# Reading a Binder Against a HicB-like Antitoxin, Mutation by Mutation

The target is the HicB-like antitoxin of toxin-antitoxin system domain-containing protein from Alphaproteobacteria.

Target sequence: MDKETRRYVAVIMKEPDAPYLATVPDLGAMFTLGDTAEEAKANLPDAIETYLDGMGTDGRSLPEPRSRKAVLAHIEEPVVEDYVIEIDVAPETEPSLTNRNSFRR

Starting binder sequence: SEIVKELQKKIKEAIAILESFIKEFPPEVDPENLNSYISQYENIDEFVDEKELTYILRTLELIVRVFREALFN

Predicted complex (target, then binder):
């Protein structure tokens, strides 16, 4: 309760003849792949950690989270699952990763 | 075959698009992950299985969509 928490929408995408892809659209161009949705979700924290490291190195602040509706507006067709991932932000320190499931489709 | 060559051509085009996106992003964001992924297909002309090439192309198309959204969001 002592830290600010930002809630980002993560999405799992799938198309025929392709692997599952997991990404957090508001965190820019990151992705991970998996043979199952569960594998892609399990691999996503490493991609987020890489983004957070780069953000800290560049001195960039965390992007403003968009609503679920806004995130899905341009990519809804291939999305098979979306969920909330939480990033804890402390002033003057590096953000940390916290995962929380808040809803599903 | 002509289908295989067309798939190889489309894969080369997708990789070129992704390489152009890497130049637009800060190097630390995700350059090693994307570069590592596309380097697997450096010699795409050696891949001749139509199902395998289709899988590669469809995967690259998803990745292109992610990067386009990130650039124009």
């Amino acid at each position: 309760m002592d830290k600010e928490t930002r809630r980002y929408v993560a999405v799992i995408m799938k198309e025929p003849d392709a692997p599952y892809l997991a990404t957090v659209p508001d965190l820019g161009a990151m992705f991970t792949l998996g043979d199952t949705a569960e594998e892609a979700k399990a691999n996503l924290p490493d991609a987020i950690e890489t983004y957070l490291d780069g953000m800290g190195t560049d001195g960039r602040s965390l992007p403003e989270p968009r609503s679920r509706k806004a995130v899905l507006a341009h990519i809804e067709e291939p999305v098979v699952e979306d969920y909330v991932i939480e990033i804890d932000v402390a002033p003057e320190t590096e953000p940390s990763l916290t995962n929380r499931n808040s809803f599903r489709r | 075959s002509e289908i295989v060559k067309e798939l190889q051509k489309k894969i080369k085009e997708a990789i070129a698009i992704l390489e152009s996106f890497i130049k637009e992003f800060p190097p630390e964001v995700d350059p090693e992950n994307l570069n590592s992924y596309i380097s697997q297909y450096e010699n795409i002309d050696e891949f001749v299985d139509e199902k395998e090439l289709t899988y590669i192309l469809r995967t690259l198309e998803l990745i292109v969509r992610v990067f386009r959204e990130a650039l124009f969001n």

Nothing here is measured: the structures are models of target and binder together, and the binding outcomes are predictions computed from them.

## 1. D30→V and E69→K

The first template is the starting design, and this mutant changes it at two places. D30, in a binder loop, only grazes the target's A29. E69, near the end of the binder's helix 3, rests against the target's H74.

Binding to the target is what is examined for the D30→V, E69→K variant, and the predicted result is parity with the template, which stays as it was. V30 has no lasting contact. K69 gains a side-chain H-bond to the backbone of H74 and a salt bridge with the target's E77, an attraction expected of opposite charges. Why these new contacts bring no predicted gain is not clear from the model.

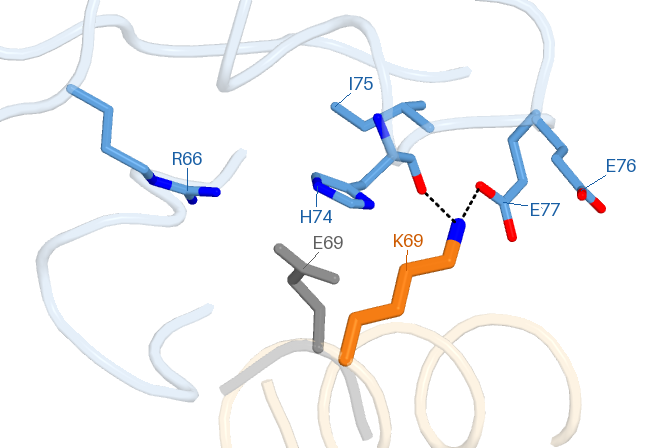
Close-up of E69→K, with the old side chain gray, the new one orange, and target residues including H74 and E77 in blue. The close-ups each come from a single predicted structure, whose polar contacts are dashed; only those that persist from model to model count as bonds in the text.

## 2. V29→I

V29 sits in the same binder loop as D30, at the margin of the interface, where it lightly touches the target's A29, Y51 and R60.

Bearing the V29→I substitution, the binder is predicted to bind the target with unchanged strength, and the template is kept. I29 still brushes Y51 and R60 but no longer A29. The likely reason is that the two side chains are so alike: isoleucine is only slightly larger than valine, and just as nonpolar.

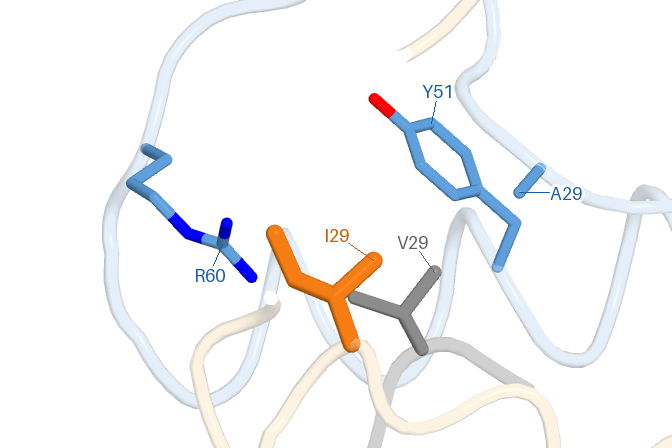
Close-up of V29→I with target residues A29, Y51 and R60.

## 3. D30→W, R58→D and E69→N

Three mutations arrive together. D30 again starts with its faint touch on A29, and E69 with its contact to H74. R58, in helix 3, forms a salt bridge with the target's E15 and lies against D17, both in an acidic target loop.

The modelled complex between the target and the D30→W, R58→D, E69→N variant binds less tightly than the template, which is retained. W30 now lies against A29, while N69 keeps only a trace of H74. D58 still touches D17, but as one negative charge beside another. That repulsion, with the lost salt bridge, probably contributes, though the three mutations cannot be separated.

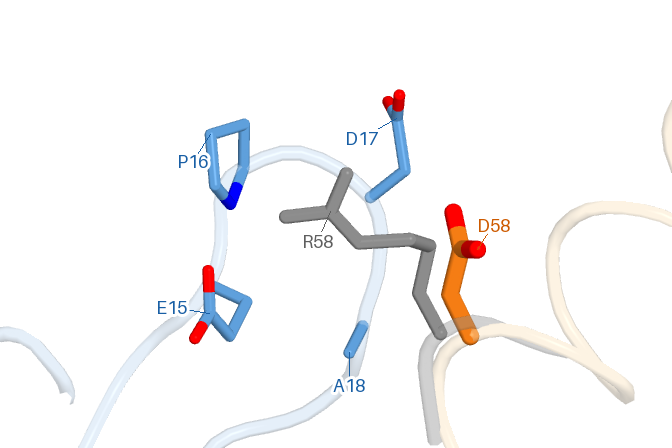
Close-up of R58→D with target residues E15, P16, D17 and A18.

## 4. F25→V, D30→E and Y37→F

F25, in a binder loop, sits against the target's A29. D30 grazes the same residue. Y37, in helix 2, lies on L33, which belongs to a target strand.

Under F25→V, D30→E and Y37→F, the interface with the target is predicted to become weaker, so the template does not change. V25 and E30 have no lasting target contact, whereas F37 keeps its place on L33. The smaller V25 may simply be too short to reach A29, but the loss belongs to the set, not to any one mutation.

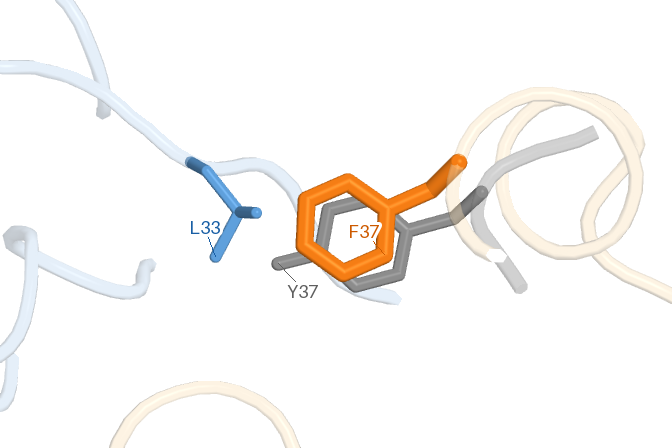
Close-up of Y37→F with target residue L33.

## 5. Y37→A and Y55→I

Here two tyrosines go at once: Y37, which covers the target's L33, and Y55 in helix 3, which lies across D17, A18 and P19 of the target's acidic loop.

Binding to the target is what is examined for the Y37→A, Y55→I variant, and the predicted result is a large loss relative to the template, which stays. A37 touches nothing on the target, and I55 retains only a slight contact with D17. The binder's L34 also comes away from F31. Losing two broad aromatic side chains probably leaves much of the target surface uncovered; how the damage divides between them is unknown.

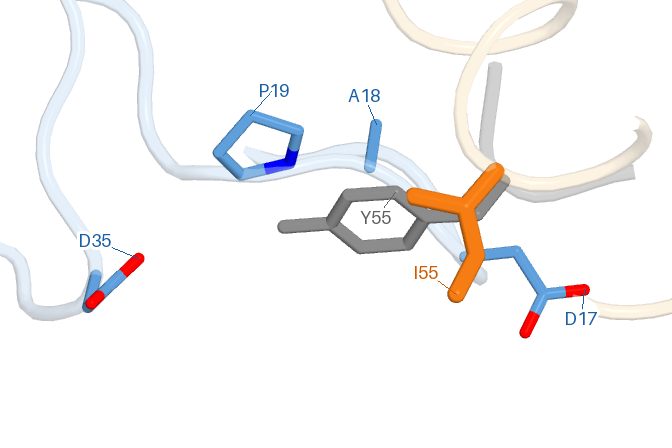
Close-up of Y55→I with target residues D17, A18, P19 and D35.

## 6. D30→S, L34→F and R65→Y

D30 has its usual light touch on A29. L34, in helix 2, packs against the target's F31. R65, in helix 3, makes a salt bridge with E15.

Bearing the D30→S, L34→F and R65→Y substitutions, the binder is predicted to bind the target far less strongly, and the template is kept. S30 makes no lasting contact, and F34 still meets F31. Y65 finds new partners, touching M13 and E77 and using its side chain to H-bond the backbone of E76. It carries no positive charge, however, so the salt bridge with E15 is gone, which may be part of the cost.

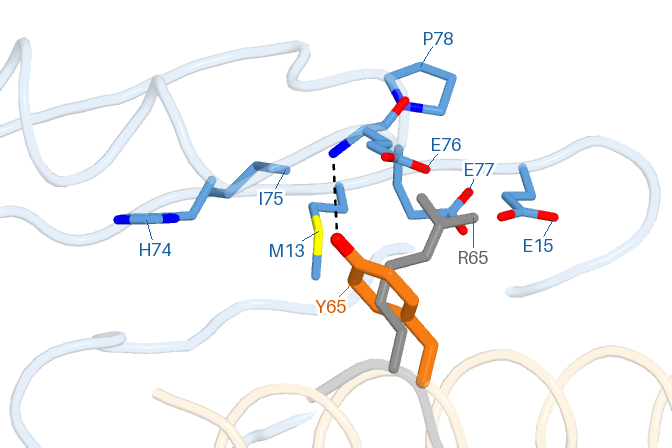
Close-up of R65→Y with target residues including M13, E15, E76 and E77.

## 7. R58→Y

This mutant changes R58 alone. In the template it pairs with the target's E15 and lies against D17.

The modelled complex between the target and the R58→Y variant binds less tightly than the template, which remains in place. Y58 still rests on D17, but the salt bridge with E15 is lost. Nearby, the binder's R65 gains a salt bridge with E77, apparently without making up the difference. The likeliest reason is charge: a neutral tyrosine cannot replace arginine's attraction to an acidic loop.

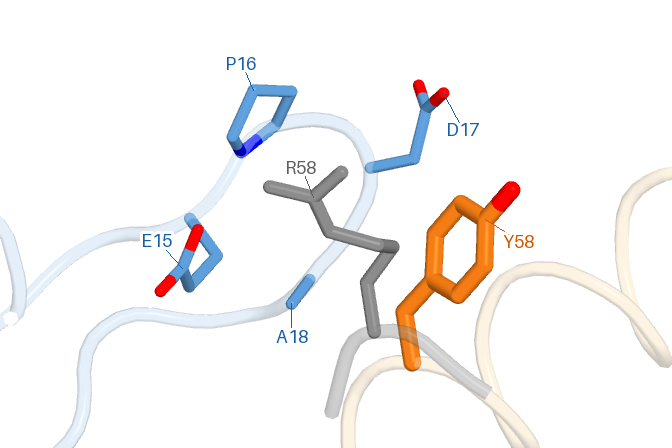
Close-up of R58→Y with target residues E15, P16, D17 and A18.

## 8. N33→R

N33 is in helix 2, where its side chain H-bonds the backbone of the target's F31.

Under N33→R, the interface with the target is predicted to become stronger, and this mutant becomes the new template. R33 gives up the H-bond and lies instead against A47, on a target helix. Arginine's greater length probably lets it reach this extra surface. R65 also gains a salt bridge with E77, but earlier mutants showed that same contact without a predicted gain, so it is unlikely to be the whole explanation.

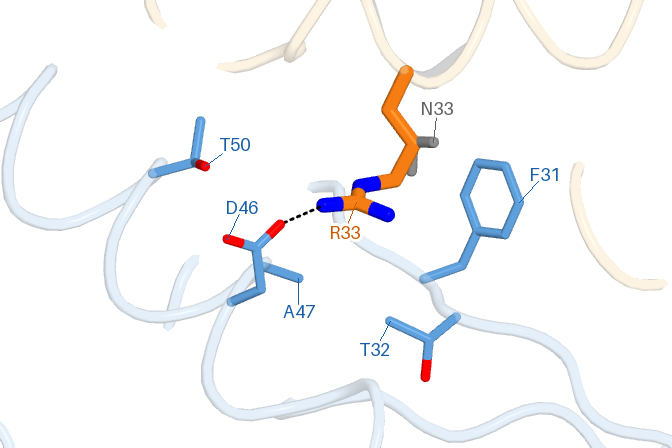
Close-up of N33→R with target residues F31, T32, D46, A47 and T50.

## 9. Y55→F and R65→G

From the new template, Y55 loses only its hydroxyl, while R65 loses its whole side chain. Y55 covers D17, A18 and P19; R65 now forms salt bridges with both E15 and E77.

Binding to the target is what is examined for the Y55→F, R65→G variant, and the predicted result is a large loss relative to the template, which is unchanged. F55 keeps all three of its neighbors. G65 has no side chain and merely skirts E77, with both salt bridges gone. That makes R65→G the likelier culprit, although the pair was never split.

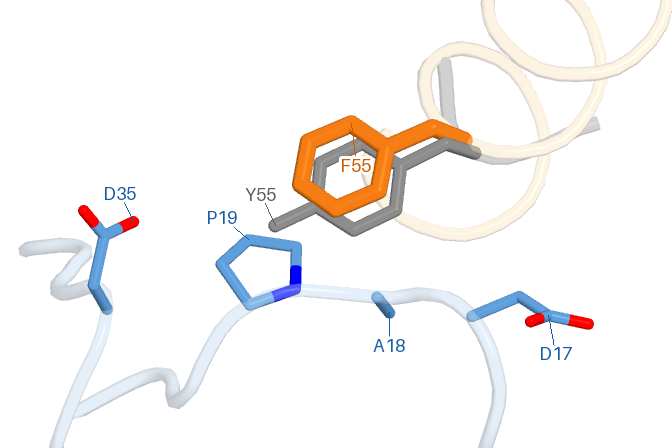
Close-up of Y55→F with target residues D17, A18, P19 and D35.

## 10. L34→F and Y55→R

L34 packs on the target's F31, and Y55 on D17, A18 and P19.

Bearing the L34→F and Y55→R substitutions, the binder is predicted to bind the target less strongly, and the template stays. R55 gains a salt bridge with the target's D35 and keeps P19, but gives up D17 and A18. F34 has no lasting contact, and the binder's L71 leaves A29. The new charge pair probably does not repay the lost packing, whichever mutation matters more.

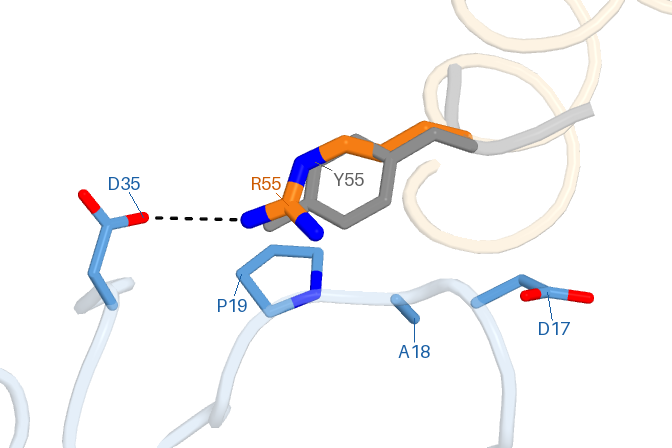
Close-up of Y55→R with target residues D17, A18, P19 and D35.

## 11. L34→F, Y55→E and F67→R

L34 and Y55 start from the same contacts as before. F67, in helix 3, fits against the target's A29, M30 and F31.

The modelled complex between the target and the L34→F, Y55→E, F67→R variant binds far less tightly than the template, which is retained. The model cannot place the new side chains reliably, so there are no new contacts to interpret. One reasonable suspicion is that E55 brings negative charge to a target loop that is already acidic.

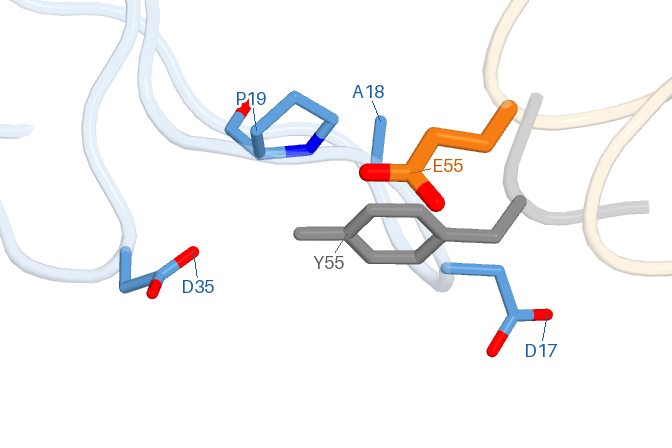
Close-up of Y55→E with target residues D17, A18, P19 and D35.

## 12. L34→I and Y37→T

Both mutations fall in helix 2. L34 sits on the target's F31, and Y37 on F31 and L33.

Under L34→I and Y37→T, the interface with the target is predicted to become weaker, and the template is kept. I34 has no lasting contact, and T37 just reaches F31. Threonine is much smaller than tyrosine and not aromatic, so it probably covers too little of this nonpolar patch. The share owed to L34→I remains open.

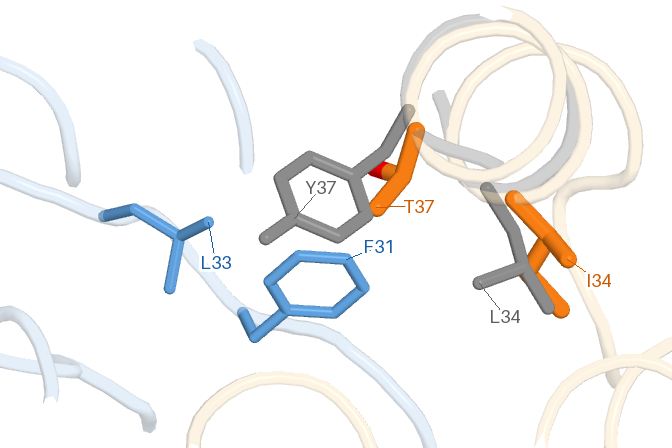
Close-up of Y37→T and L34→I with target residues F31 and L33.

## 13. F67→V

F67 changes by itself this time, starting from its contacts with A29, M30 and F31.

Binding to the target is what is examined for the F67→V variant, and the predicted result is parity with the template, which stays. V67 lets go of M30 but holds on to A29 and F31. Elsewhere, the binder's T59 loses L33 while V66 adds to its contact with M13. Valine is smaller but still nonpolar, which probably suffices here.

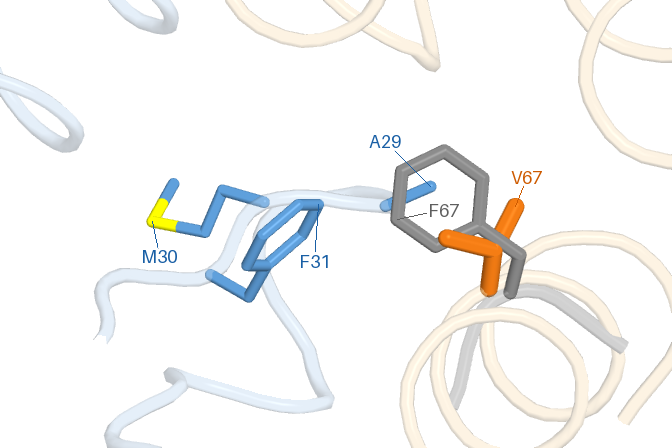
Close-up of F67→V with target residues A29, M30 and F31.

## 14. F67→Y, E69→V and A70→K

All three sites are near the end of helix 3. F67 meets A29, M30 and F31; E69 meets H74; and the small A70 fits against G28 and A29.

Bearing the F67→Y, E69→V and A70→K substitutions, the binder is predicted to bind the target far less strongly, so the template does not change. Y67 keeps A29 and F31 and adds a side-chain H-bond to the backbone of A29. V69 hardly meets H74. K70 keeps G28 but loses A29, as does the binder's L71. A long, charged lysine probably fits poorly where alanine sat close, but the mutations are not separated.

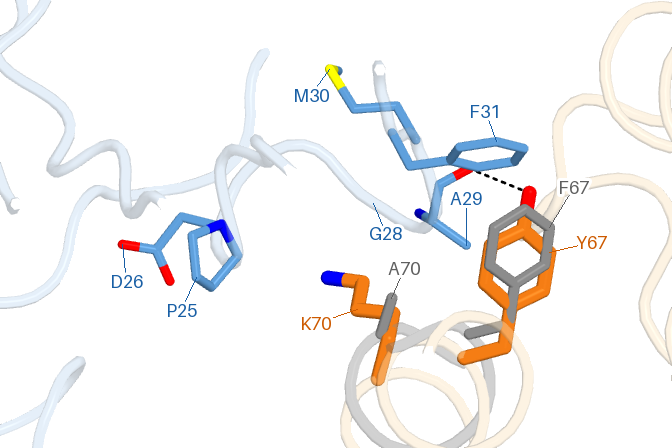
Close-up of A70→K and F67→Y with target residues including G28, A29, M30 and F31.

## 15. T54→I and E69→R

T54, in helix 3, has a marginal contact with the target's D17. E69 rests against H74.

The modelled complex between the target and the T54→I, E69→R variant binds more tightly than the template, and this mutant takes its place. I54 touches D17 as slightly as T54 did. R69 does much more: its side chain H-bonds the backbone of H74, it packs on I75, and it forms a salt bridge with E77. Swapping a negative charge for a positive one beside E77 is the probable source of the gain, though the two mutations came together.

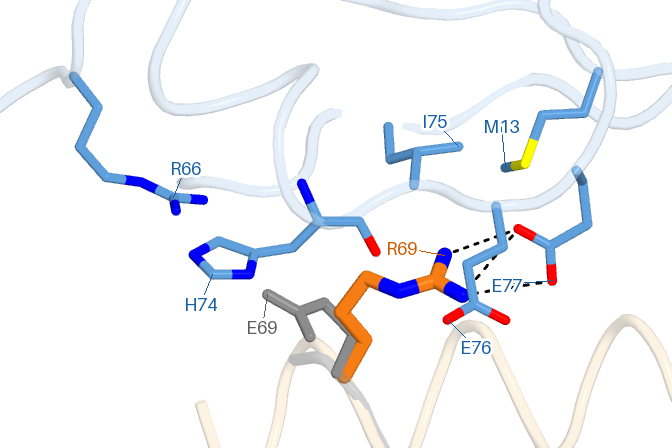
Close-up of E69→R with target residues including H74, I75 and E77.

## 16. Y37→A, R58→K and V66→A

Y37 covers F31 and L33. R58 now lies against D17 without its earlier salt bridge. V66, in helix 3, fits among M13, L21 and T23 on the target's strands.

Under Y37→A, R58→K and V66→A, the interface with the target is predicted to become much weaker, and the template stays. K58 keeps both its charge and its contact with D17. A37 and A66 have no lasting contact at all. Two side chains cut down to alanine probably leave nonpolar surface uncovered, which makes them likelier causes than R58→K.

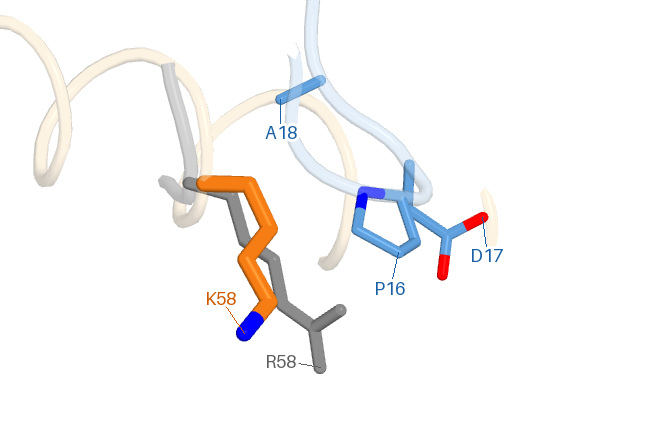
Close-up of R58→K with target residues P16, D17 and A18.

## 17. D30→Y

D30 now rests against T50, on a target helix, and it is the only residue to change.

Binding to the target is what is examined for the D30→Y variant, and the predicted result is a loss relative to the template, which is retained. Y30 finds no lasting contact. Around it, the binder's E28 loses a backbone-to-backbone H-bond with A29 and comes near D58, a like charge, while R33 leaves F31. The bulky tyrosine probably disturbs the loop more than it helps.

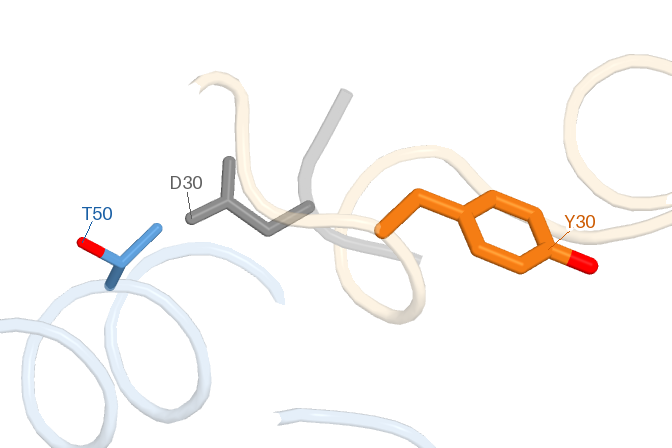
Close-up of D30→Y with target residue T50.

## 18. P27→E, P31→S and N73→I

P27, in the binder loop, touches the target's D58 and R60. P31, in helix 2, and N73, at the end of the chain, have no lasting target contact.

Bearing the P27→E, P31→S and N73→I substitutions, the binder is predicted to bind the target more strongly, and it becomes the template. E27 forms a salt bridge with R60 and also H-bonds it through the binder's backbone, despite lying near the like-charged D58. S31 and I73 still touch nothing. The attraction between E27 and R60 is the most visible reason, but the other two mutations may contribute indirectly.

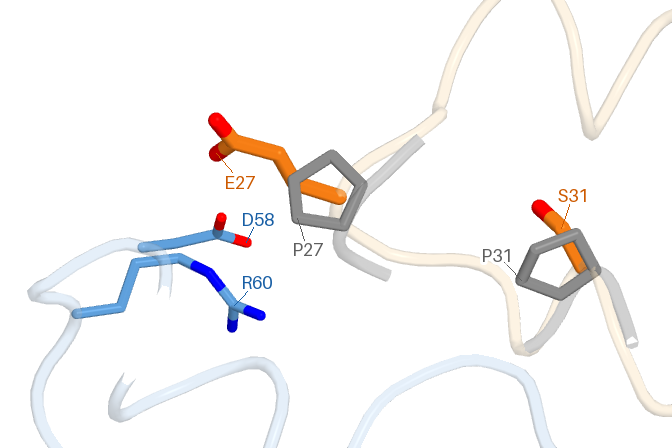
Close-up of P27→E and P31→S with target residues D58 and R60.

## 19. I54→T

This mutant returns position 54 to the residue it had at the start. I54 has only a slight contact with D17.

The modelled complex between the target and the I54→T variant binds as tightly as the template, which is kept. T54 touches D17 just as lightly. With so little contact either way, the choice of side chain probably matters little here.

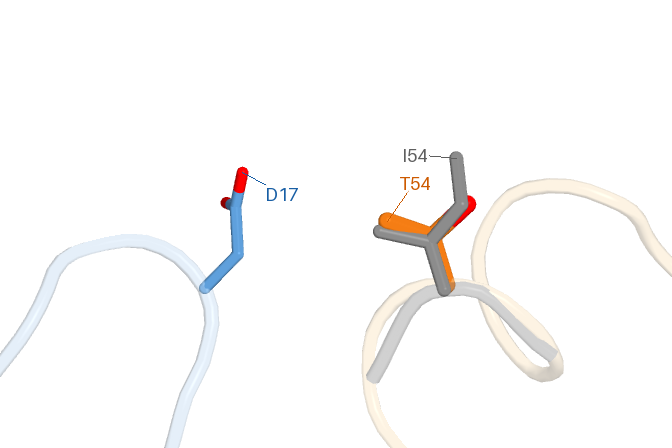
Close-up of I54→T with target residue D17.

## The best design

The best design overall is the template that came out of mutant 18. It carries N33→R, T54→I, E69→R, P27→E, P31→S and N73→I, and is predicted to bind far more strongly than the starting design.

Final binder sequence: SEIVKELQKKIKEAIAILESFIKEFPEEVDSERLNSYISQYENIDEFVDEKELIYILRTLELIVRVFRRALFI

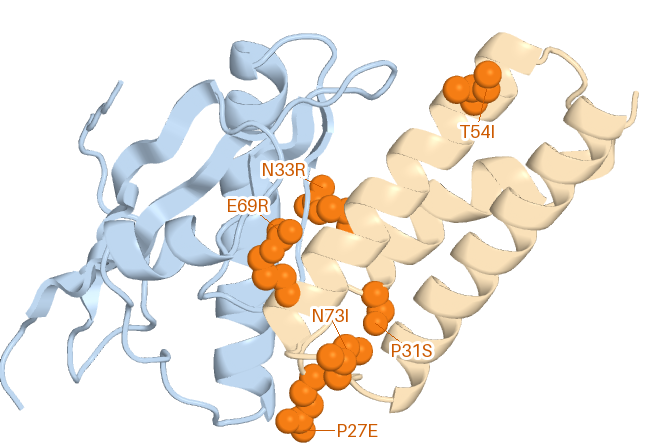
The whole final complex, with the target pale blue, the binder pale orange, and the side chains that differ from the start shown as orange spheres.

## What this target wants from a binder

The predictions favor a nonpolar core flanked by well-placed charges. In the core, Y37 covers F31 and L33, and V66 fits among M13, L21 and T23. Cutting either down goes with predicted losses, though always in company with other mutations. L34 belongs on F31: both phenylalanine and isoleucine appear there only in weaker mutants, never alone. Position 67 needs a nonpolar side chain, but valine serves as well as phenylalanine. A70 is best left small, on the evidence of one combined mutant.

Y55 suits the loop of D17, A18 and P19. Isoleucine, arginine and glutamate all lose packing there or cannot be placed, and all sit in weaker combinations. Phenylalanine keeps the contacts, so its own effect is unresolved.

Around this core, the target's acidic residues call for positive charge. Position 58 favors arginine over tyrosine, the one clean comparison there, and aspartate looks a poor choice. R65 bridges E15 and E77, and both mutants that lose it are much weaker. At position 69, arginine appears in a stronger mutant and lysine in one that only matches its template. In helix 2, R33 is the clearest single gain. Negative charge seems useful at position 27, where R60 is the partner.

Some places offer little. Positions 29 and 54 tolerate close substitutes without predicted change, and bulk at position 30 is best avoided, as D30→Y alone shows.